User: An arginine stands on a helix in this site, beside a strand. The target is the C-terminal domain-containing MurT subunit of lipid II isoglutaminyl synthase from Kibdelosporangium phytohabitans, and the binder is a nanobody, numbered sequentially along its chain.

Target: MGCPPDPAADRIGTIAHVAGRYAIHQYGERSARLIPAKNPASWTEAIELARAEREPVVLAVNSRQADGNDMSWLWDVEFERLAGGNVTVTGERATPLAVRLRYANVRFRAEPDPVLAITNSGPGRPNVLADYTAFQSIRARGRNGAQ

Starting nanobody: EVQLVESGGGLVQAGDSLRLSCTASGRTSLFYSVAWFRQAPGKEREFVSVIDTLLGGTDYADSVRGRFSISADSAKNTVYLQMNSLKPEDTAVYYCAVPAWVTRNLREHIGDPEHWGQGTQVTVSS

Here is the predicted structure of the unmutated complex.
């Protein structure tokens, strides 16, 4: 009679597999994993990946929704899951994101330059969670790194 | 890069008022919390006031509460410290600073600040 599998171990293994699909980029002496997200569900999934790794998290938002300056989608994302983490906000629309994090009770650093947000994020390899426009901009400023 | 520039210091008499300004330049969109500190000759730097420019909260050291008022003008990327009823013991170099962490608790904002201005001298004579 076998014991049932450990659900916590299975979930950790699944998250590591998904995280490995995202490329690592170099910014000076620092490396970062860039994780693009395009809608509230994918943002929440990216947050879960970042939380599981216990690495620094950089949140970058540049673009607007297709209907202009509507940032209401931020309220459909479970940013609360980042509580207690090492979080930095950056990007052109960092201010609406900062307001959302204040209401989520997530403390954060604020850094206007996304490359500095990466390099100043402290020990470890940050996960950069970015909308499409921020992702493309940050990727263009880095080098496609080997590790 | 964020650069903070204080202005408005000077020599005044006890009972006078001064208004200090702290203007951010460079990449200024992330000016979410600003604190004022001061350092008198031979003393350690001490907290004066803090403002949360996102949600509007303020706090003050007990020694200045009721006499000093902090405010912000987001359109100008500027934070002000209005200092009324000045006393000789208010004589100090005043610094604005951006805290390293933005949190819901304003007193936690005044931890180890990440960016400092160069300071502006306030001298209050008897």
């Amino acid at each position: 009679m076998g014991c049932p599998p450990d659900p916590a171990a299975d979930r950790i293994g699944t998250i590591a597999h998904v995280a490995g699909r995202y490329a690592i980029h170099q910014y000076g002496e620092r490396s970062a994993r860039l994780i693009p997200a395009k809608n509230p569900a994918s943002w929440t999934e990216a947050i879960e990946l970042a939380r599981a790794e216990r690495e620094p998290v950089v949140l970058a938002v540049n673009s607007r929704q297709a209907d202009g300056n509507d940032m209401s989608w931020l309220w459909d994302v479970e940013f609360e899951r980042l509580a207690g983490g090492n979080v930095t906000v950056t990007g052109e629309r960092a201010t609406p994101l900062a307001v959302r994090l204040r209401y989520a009770n997530v403390r954060f650093r604020a850094e206007p330059d996304p490359v500095l947000a990466i390099t100043n994020s402290g020990p470890g390899r940050p996960n950069v969670l970015a909308d499409y426009t921020a992702f493309q901009s940050i990727r263009a400023r880095g080098r496609n790194g080997a590790q | 890069e964020v650069q903070l520039v204080e202005s408005g210091g000077g020599l005044v008499q006890a009972g006078d008022s001064l208004r200090l300004s702290c203007t951010a330049s460079g990449r200024t969109s992330l000016f979410y919390s600003v604190a004022w500190f001061r350092q008198a000759p031979g003393k350690e730097r001490e907290f004066v006031s803090v403002i949360d420019t996102l949600l509007g909260g303020t706090d003050y050291a007990d020694s200045v509460r009721g006499r000093f008022s902090i405010s912000a003008d987001s359109a100008k990327n500027t934070v002000y410290l209005q200092m009324n009823s000045l006393k000789p013991e208010d004589t100090a170099v005043y610094y604005c600073a951006v805290p390293a962490w933005v949190t819901r608790n304003l007193r936690e904002h005044i931890g180890d600040p990440e960016h400092w201005g160069q300071g502006t001298q306030v001298t209050v004579s008897s």

How should I read the results?

Advisor: Every structure and binding effect here is computed, not measured. Each mutant edits the nanobody and is compared with the baseline, the best design so far.

User: In CDR1, Arg27 rests on target Pro112; in CDR2, Leu54 lies against target Ala98 and Val99. Do R27Y and L54N improve or worsen binding?

Advisor: They are predicted to worsen it greatly, and no reliable pose emerges. Polar asparagine may suit that greasy helix patch poorly, though R27Y could also contribute.

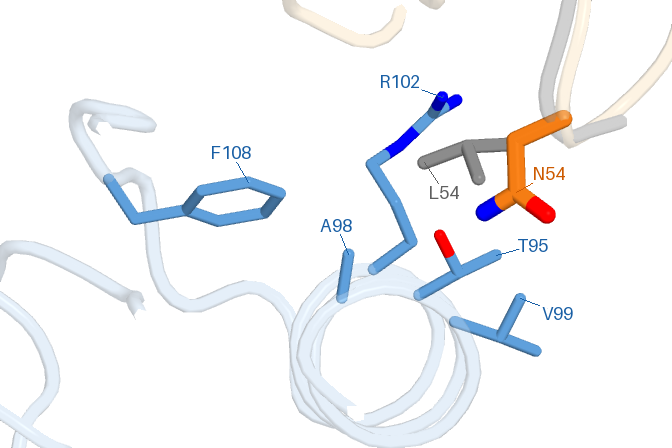
L54N laid onto the baseline pose near target Ala98 and Val99, with the old side chain gray, the new orange and target residues blue. Only one of the repeated predictions is pictured each time, with dashes for its possible hydrogen bonds; only those that persist from model to model count as bonds in the text.

User: Leu30 touches target Ala94, Ala110, Glu111 and Pro112, Leu54 the helix, and CDR3's Thr103 target Arg107. Do L30R, L54I and T103I sacrifice binding strength?

Advisor: Yes, much predicted strength is lost. Arg30 only grazes target Thr95, and Ile54 keeps just Val99. Ile103 holds Arg107 and adds a backbone hydrogen bond to target Arg102, which probably cannot repay the lost packing.

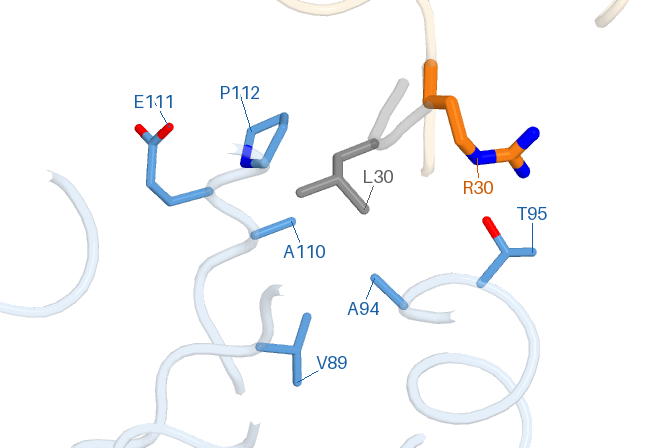
L30R near target Ala94, Thr95, Ala110 and Pro112.

User: Tyr32 hydrogen-bonds to target Thr95 and its backbone, and nestles against Ala98, Phe108 and Ala110. Asp52 forms a salt bridge with target Arg102. Are Y32E and D52Y predicted to strengthen or weaken binding?

Advisor: To weaken it sharply, with no dependable pose. Plausibly, a charge is unwelcome in that largely nonpolar pocket, and tyrosine cannot replace the salt bridge.

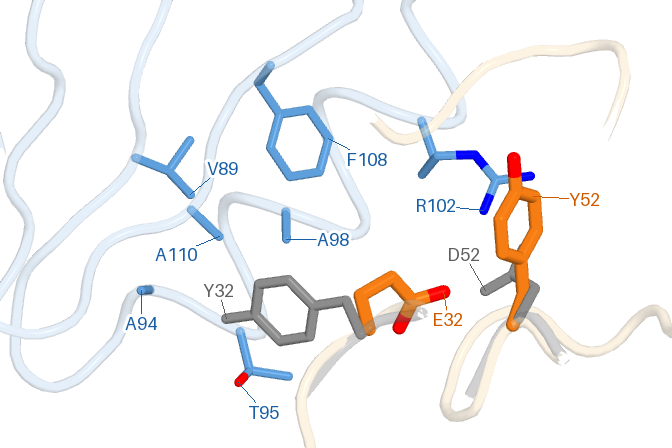
Y32E and D52Y laid onto the baseline pose near target Thr95, Arg102 and Phe108.

User: Tyr32 fills that pocket, Leu55 leans on target Arg102 and Tyr103, and Arg104 hydrogen-bonds to target Asn105. Do Y32N, L55F and R104I improve or worsen binding?

Advisor: Predicted binding is far worse, and the pose is uncertain. Asparagine may be too small and polar for the pocket, but the edits cannot be separated.

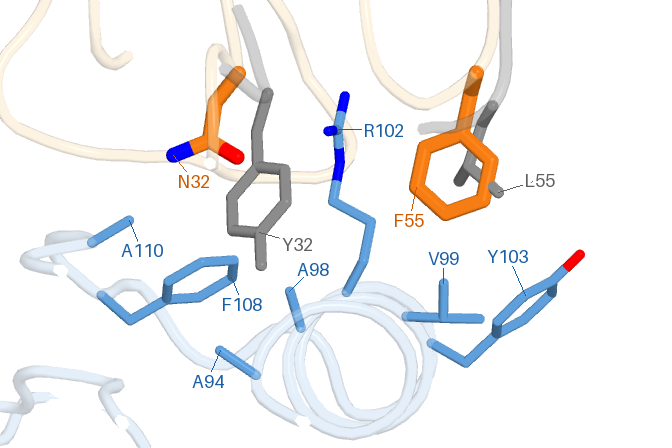
Y32N and L55F near target Ala98, Tyr103 and Phe108.

User: Asp52, Leu54 and Leu55 all meet the target helix. Do D52E, L54P and L55I sacrifice strength?

Advisor: Yes, predicted strength falls. Glu52 keeps the salt bridge, but Pro54 moves to target Thr95 and Ile55 only brushes Arg102. The binder's Leu30 and Tyr32 lose contacts too, suggesting that reshaping CDR2 disturbs CDR1's fit.

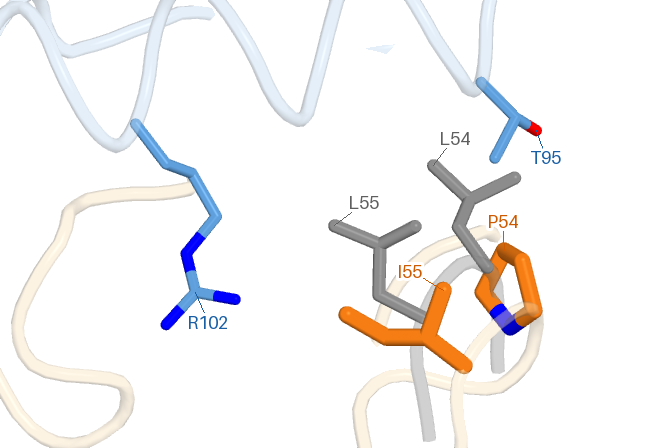
L54P and L55I near target Thr95 and Arg102, with the old binder laid onto the new pose.

User: Thr28 in CDR1 and Gly57 in CDR2 make no lasting target contact. Are T28G and G57Q predicted to strengthen or weaken binding?

Advisor: To strengthen it, so this becomes the baseline. Gly28 grazes target Pro112, Gln57 hydrogen-bonds to target Arg102, and the binder's His109 gains a hydrogen bond to target Arg107. Glutamine's amide oxygen is a natural partner for arginine, which may explain some of the gain.

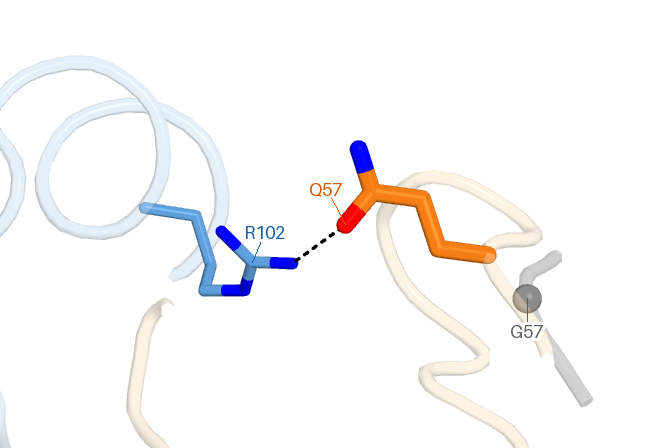
G57Q beside target Arg102.

User: Ser29 skims target Pro112, Ser33 has no stable contact, and Ala100 brushes target Phe108 and Arg109. Do S29V, S33Q and A100K improve or worsen binding?

Advisor: They are predicted to improve it, and all are carried forward. Val29 and Gln33 only graze the target, at Pro112 and Arg102. Lys100 lies along Arg109 despite their like charges, and the binder's His109 loses its hydrogen bond. These contacts don't readily explain the gain.

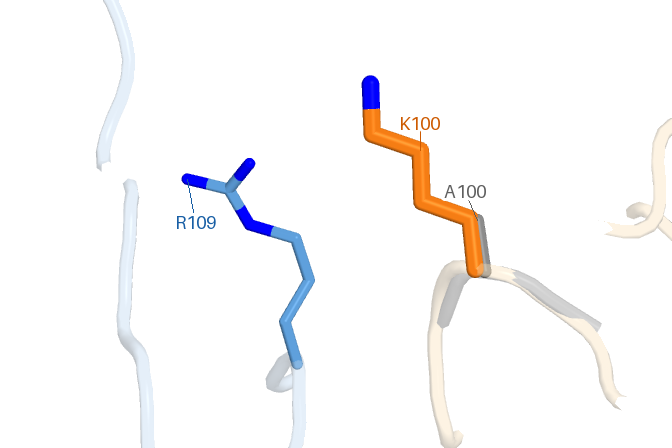
A100K beside target Arg109.

User: Leu54 and Leu55 cover the helix, Arg104 touches target Asn105, and the binder's Val102 packs against target Arg102 and pairs backbones with Phe108. Do L54F, L55I, V102P and R104P sacrifice strength?

Advisor: Yes, heavily by prediction, with no trustworthy pose. Proline has no backbone NH and fits strands poorly, so V102P may break that pairing, though any of these edits could contribute.

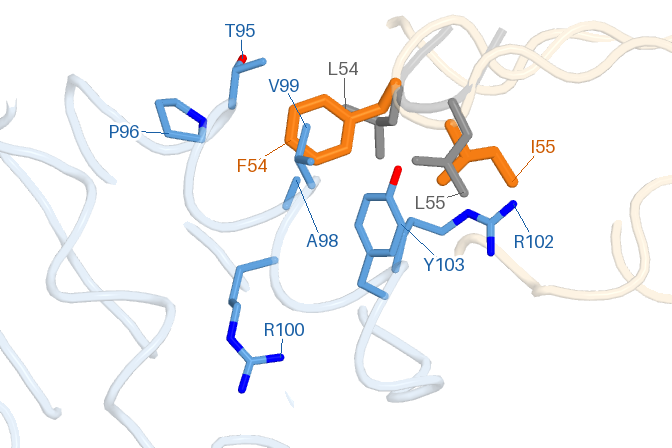
L54F and L55I laid onto the baseline pose near target Val99, Arg102 and Tyr103.

User: Gln33 grazes target Arg102 and Asp52 bridges to it. The binder's Asn105 has no steady contact, and its His109 skims target Arg107. Are Q33N, D52E, N105D and H109A predicted to strengthen or weaken binding?

Advisor: Neither; predicted binding stays about level, and the baseline stands. Glu52 preserves the salt bridge, while the other new residues make no lasting contact. Either acid seems workable at 52.

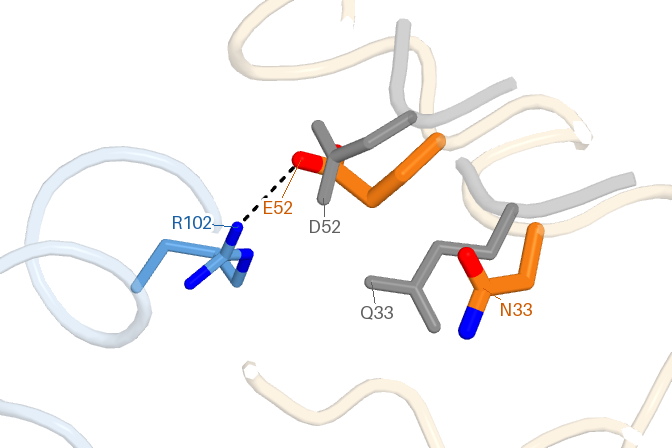
D52E and Q33N near target Arg102.

User: Tyr32 bonds to target Thr95, and Asp52 and the binder's Val102 both meet target Arg102. Do Y32F, D52E and V102A improve or worsen binding?

Advisor: They are predicted to worsen it greatly. Phe32 keeps the packing but loses both hydrogen bonds. Ala102 still pairs with target Phe108 but no longer reaches Arg102. Glu52 keeps its bridge and appeared in a neutral mutant, so the other two edits are likelier causes.

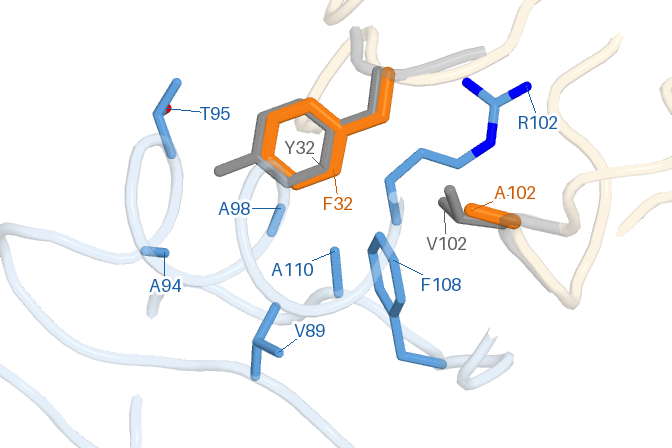
Y32F and V102A near target Thr95, Arg102 and Phe108.

User: Leu30 sits on target Ala110 and Pro112, and Leu55 on target Arg102 and Tyr103. Do L30K and L55H sacrifice strength?

Advisor: Yes, the predicted loss is large, and no pose is reliable. As with arginine earlier, a positive charge at 30 may suit this nonpolar patch badly; histidine's share is unknown.

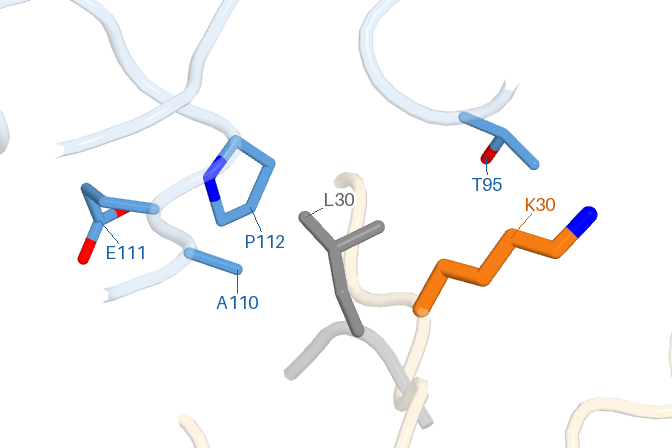
L30K laid onto the baseline pose near target Ala110 and Pro112.

User: Gly28 and Leu30 lie by target Pro112, Tyr32 in its pocket, and Lys100 against target Arg109. Are G28V, L30Y, Y32M and K100E predicted to strengthen or weaken binding?

Advisor: Neither; it looks neutral, so none is kept. Met32 packs in the pocket without the hydrogen bonds. Val28 settles on target Pro112, Tyr30 packs more broadly and bonds to target Gly91's backbone, and salt bridges join Glu100 to target Arg109 and Arg27 to target Glu111. Gains and losses may cancel.

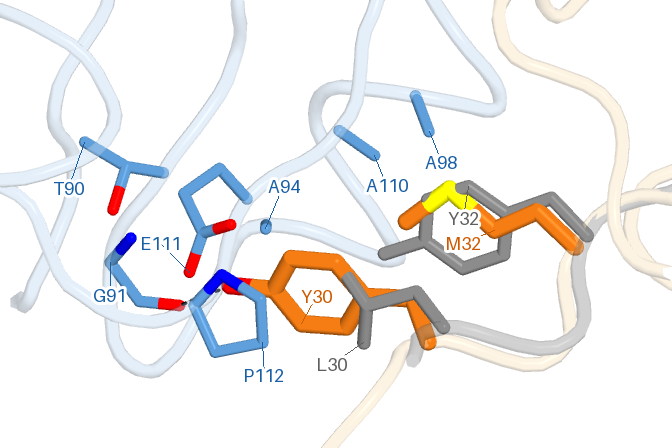
Y32M and L30Y near target Gly91, Ala94, Phe108 and Pro112.

User: Leu30 covers target Ala110 and Pro112, while Gln33 just reaches target Arg102. Do L30I and Q33D improve or worsen binding?

Advisor: Predicted binding is much worse. Ile30 loses Ala110. Asp33 forms a salt bridge with Arg102, but the binder's Leu54, Gln57 and Val102 lose their hold on that arginine. The new bridge may come at the expense of its existing partners.

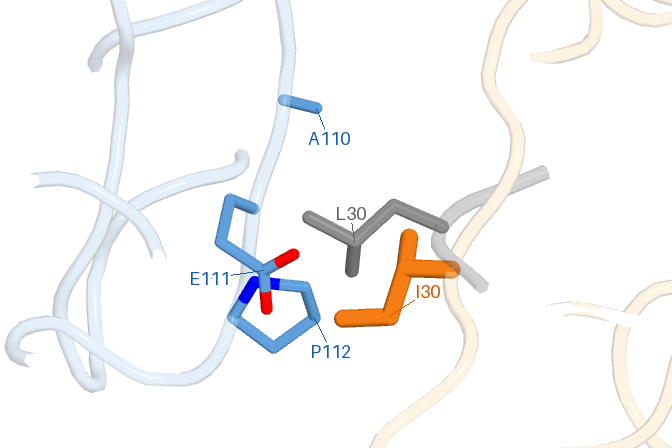
L30I near target Ala110, Glu111 and Pro112.

User: In CDR3, Thr103 and His109 touch target Arg107, the latter faintly; Arg104 touches target Asn105; and Pro113 has no steady contact. Do T103D, R104Q, H109A and P113I sacrifice strength?

Advisor: No, predicted strength improves, making this the baseline. Asp103 and Gln104 keep their predecessors' packing, while Ala109 and Ile113 make no lasting contact. The binder's Arg27 now bridges to target Glu111 and touches Leu116. A less positive CDR3 may suit this arginine-rich surface, though Asp103 shows no salt bridge and no edit is isolated.

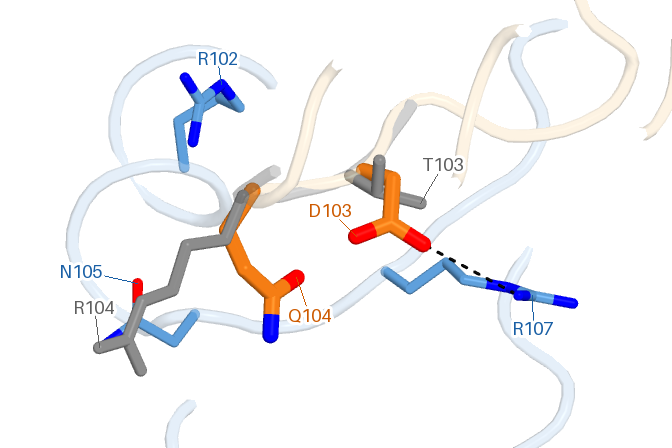
R104Q and T103D near target Arg102, Asn105 and Arg107.

User: Gly28 grazes target Pro112, Asp52 bridges to target Arg102, and Leu55 rests on that arginine and Tyr103. Are G28F, D52S and L55K predicted to strengthen or weaken binding?

Advisor: To weaken it. Phe28 packs against Pro112 and Lys55 keeps leucine's partners, but Ser52 loses the bridge and Leu54 slips off target Val99. Removing an acid and adding a base beside Arg102 is probably unfavorable.

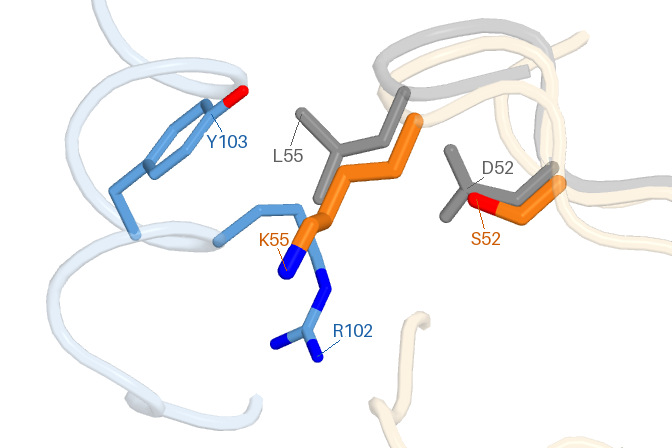
L55K and D52S near target Arg102 and Tyr103.

User: From those same Asp52 and Leu55 contacts, do D52G and L55A improve or worsen binding?

Advisor: They are predicted to worsen it. Gly52 has no steady contact, Ala55 scarcely reaches target Arg102 and Tyr103, and the binder's Val102 leaves that arginine. Both replacements seem too short to hold the helix.

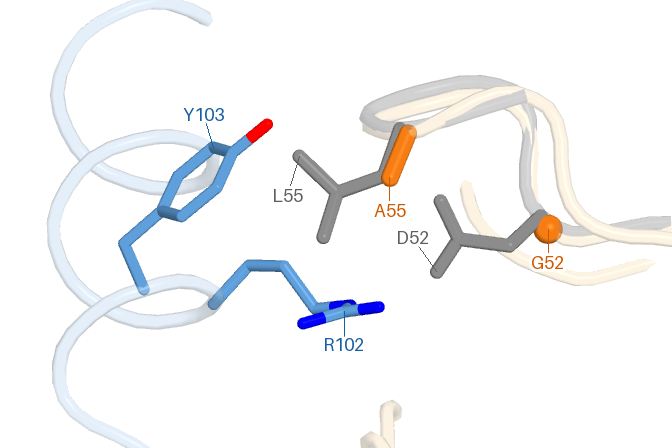
L55A and D52G near target Arg102 and Tyr103.

User: Asp52 pairs with target Arg102, and Asp103 lies against target Arg107. Do D52L and D103N sacrifice strength?

Advisor: Yes, a great deal, by prediction. Asn103 keeps its packing, but Leu52 only brushes Arg102. The binder's Gln104 gains a hydrogen bond to that arginine while Gln57 and Val102 let go. Losing both acids near arginines is a plausible cause.

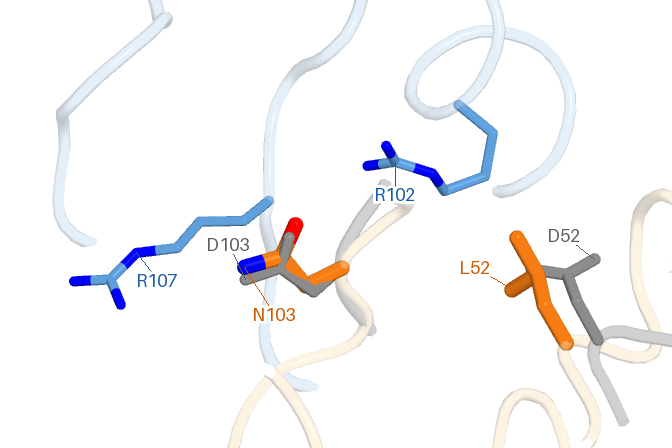
D103N and D52L near target Arg102 and Arg107.

User: Tyr32 sits between target Thr95 and Phe108, and Asp103 touches target Arg107. Are Y32R and D103I predicted to strengthen or weaken binding?

Advisor: To weaken it greatly, leaving no credible pose. The pocket probably tolerates positive charge no better than negative, though the lost acid may also matter.

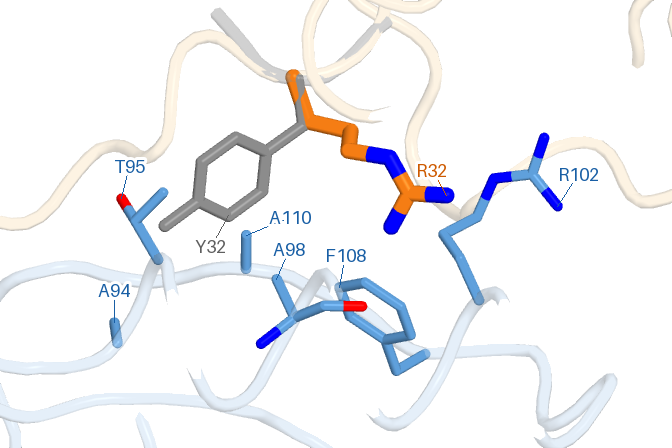
Y32R laid onto the baseline pose near target Thr95, Ala98 and Phe108.

User: Which design comes out best?

Advisor: The one carrying T28G, S29V, S33Q, G57Q, A100K, T103D, R104Q, H109A and P113I. It has a confidently modelled interface and is predicted to bind far better than the start.

Final nanobody: EVQLVESGGGLVQAGDSLRLSCTASGRGVLFYQVAWFRQAPGKEREFVSVIDTLLGQTDYADSVRGRFSISADSAKNTVYLQMNSLKPEDTAVYYCAVPKWVDQNLREAIGDIEHWGQGTQVTVSS

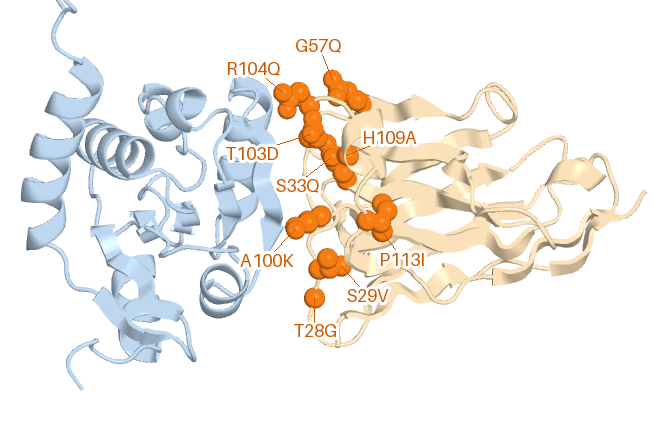
The final complex, with the target pale blue, the binder pale orange and changed side chains as orange spheres.

User: What does this target want from a binder?

Advisor: The predictions favor surrounding target Arg102 with an acid at binder position 52, a hydrogen-bond acceptor such as Gln57, and packing from Leu54, Leu55 and Val102. They favor tyrosine at 32, combining pocket packing with bonds to target Thr95, and leucine at 30, although Met32 with Tyr30 holds level in one mutant.

Along the target strand, the binder's Val102 pairs backbones with Phe108, and its Trp101, never edited, spans Asn86 and Arg107 to Arg109. The best design adds Asp103 and Gln104, with Arg27 bridging to target Glu111.

Since the edits come in groups, the cautions are inferences: avoid charged or small polar residues at 32, positive charge at 30, losing the acid at 52, a second acid at 33, replacing the CDR2 leucines, and proline or alanine at binder position 102.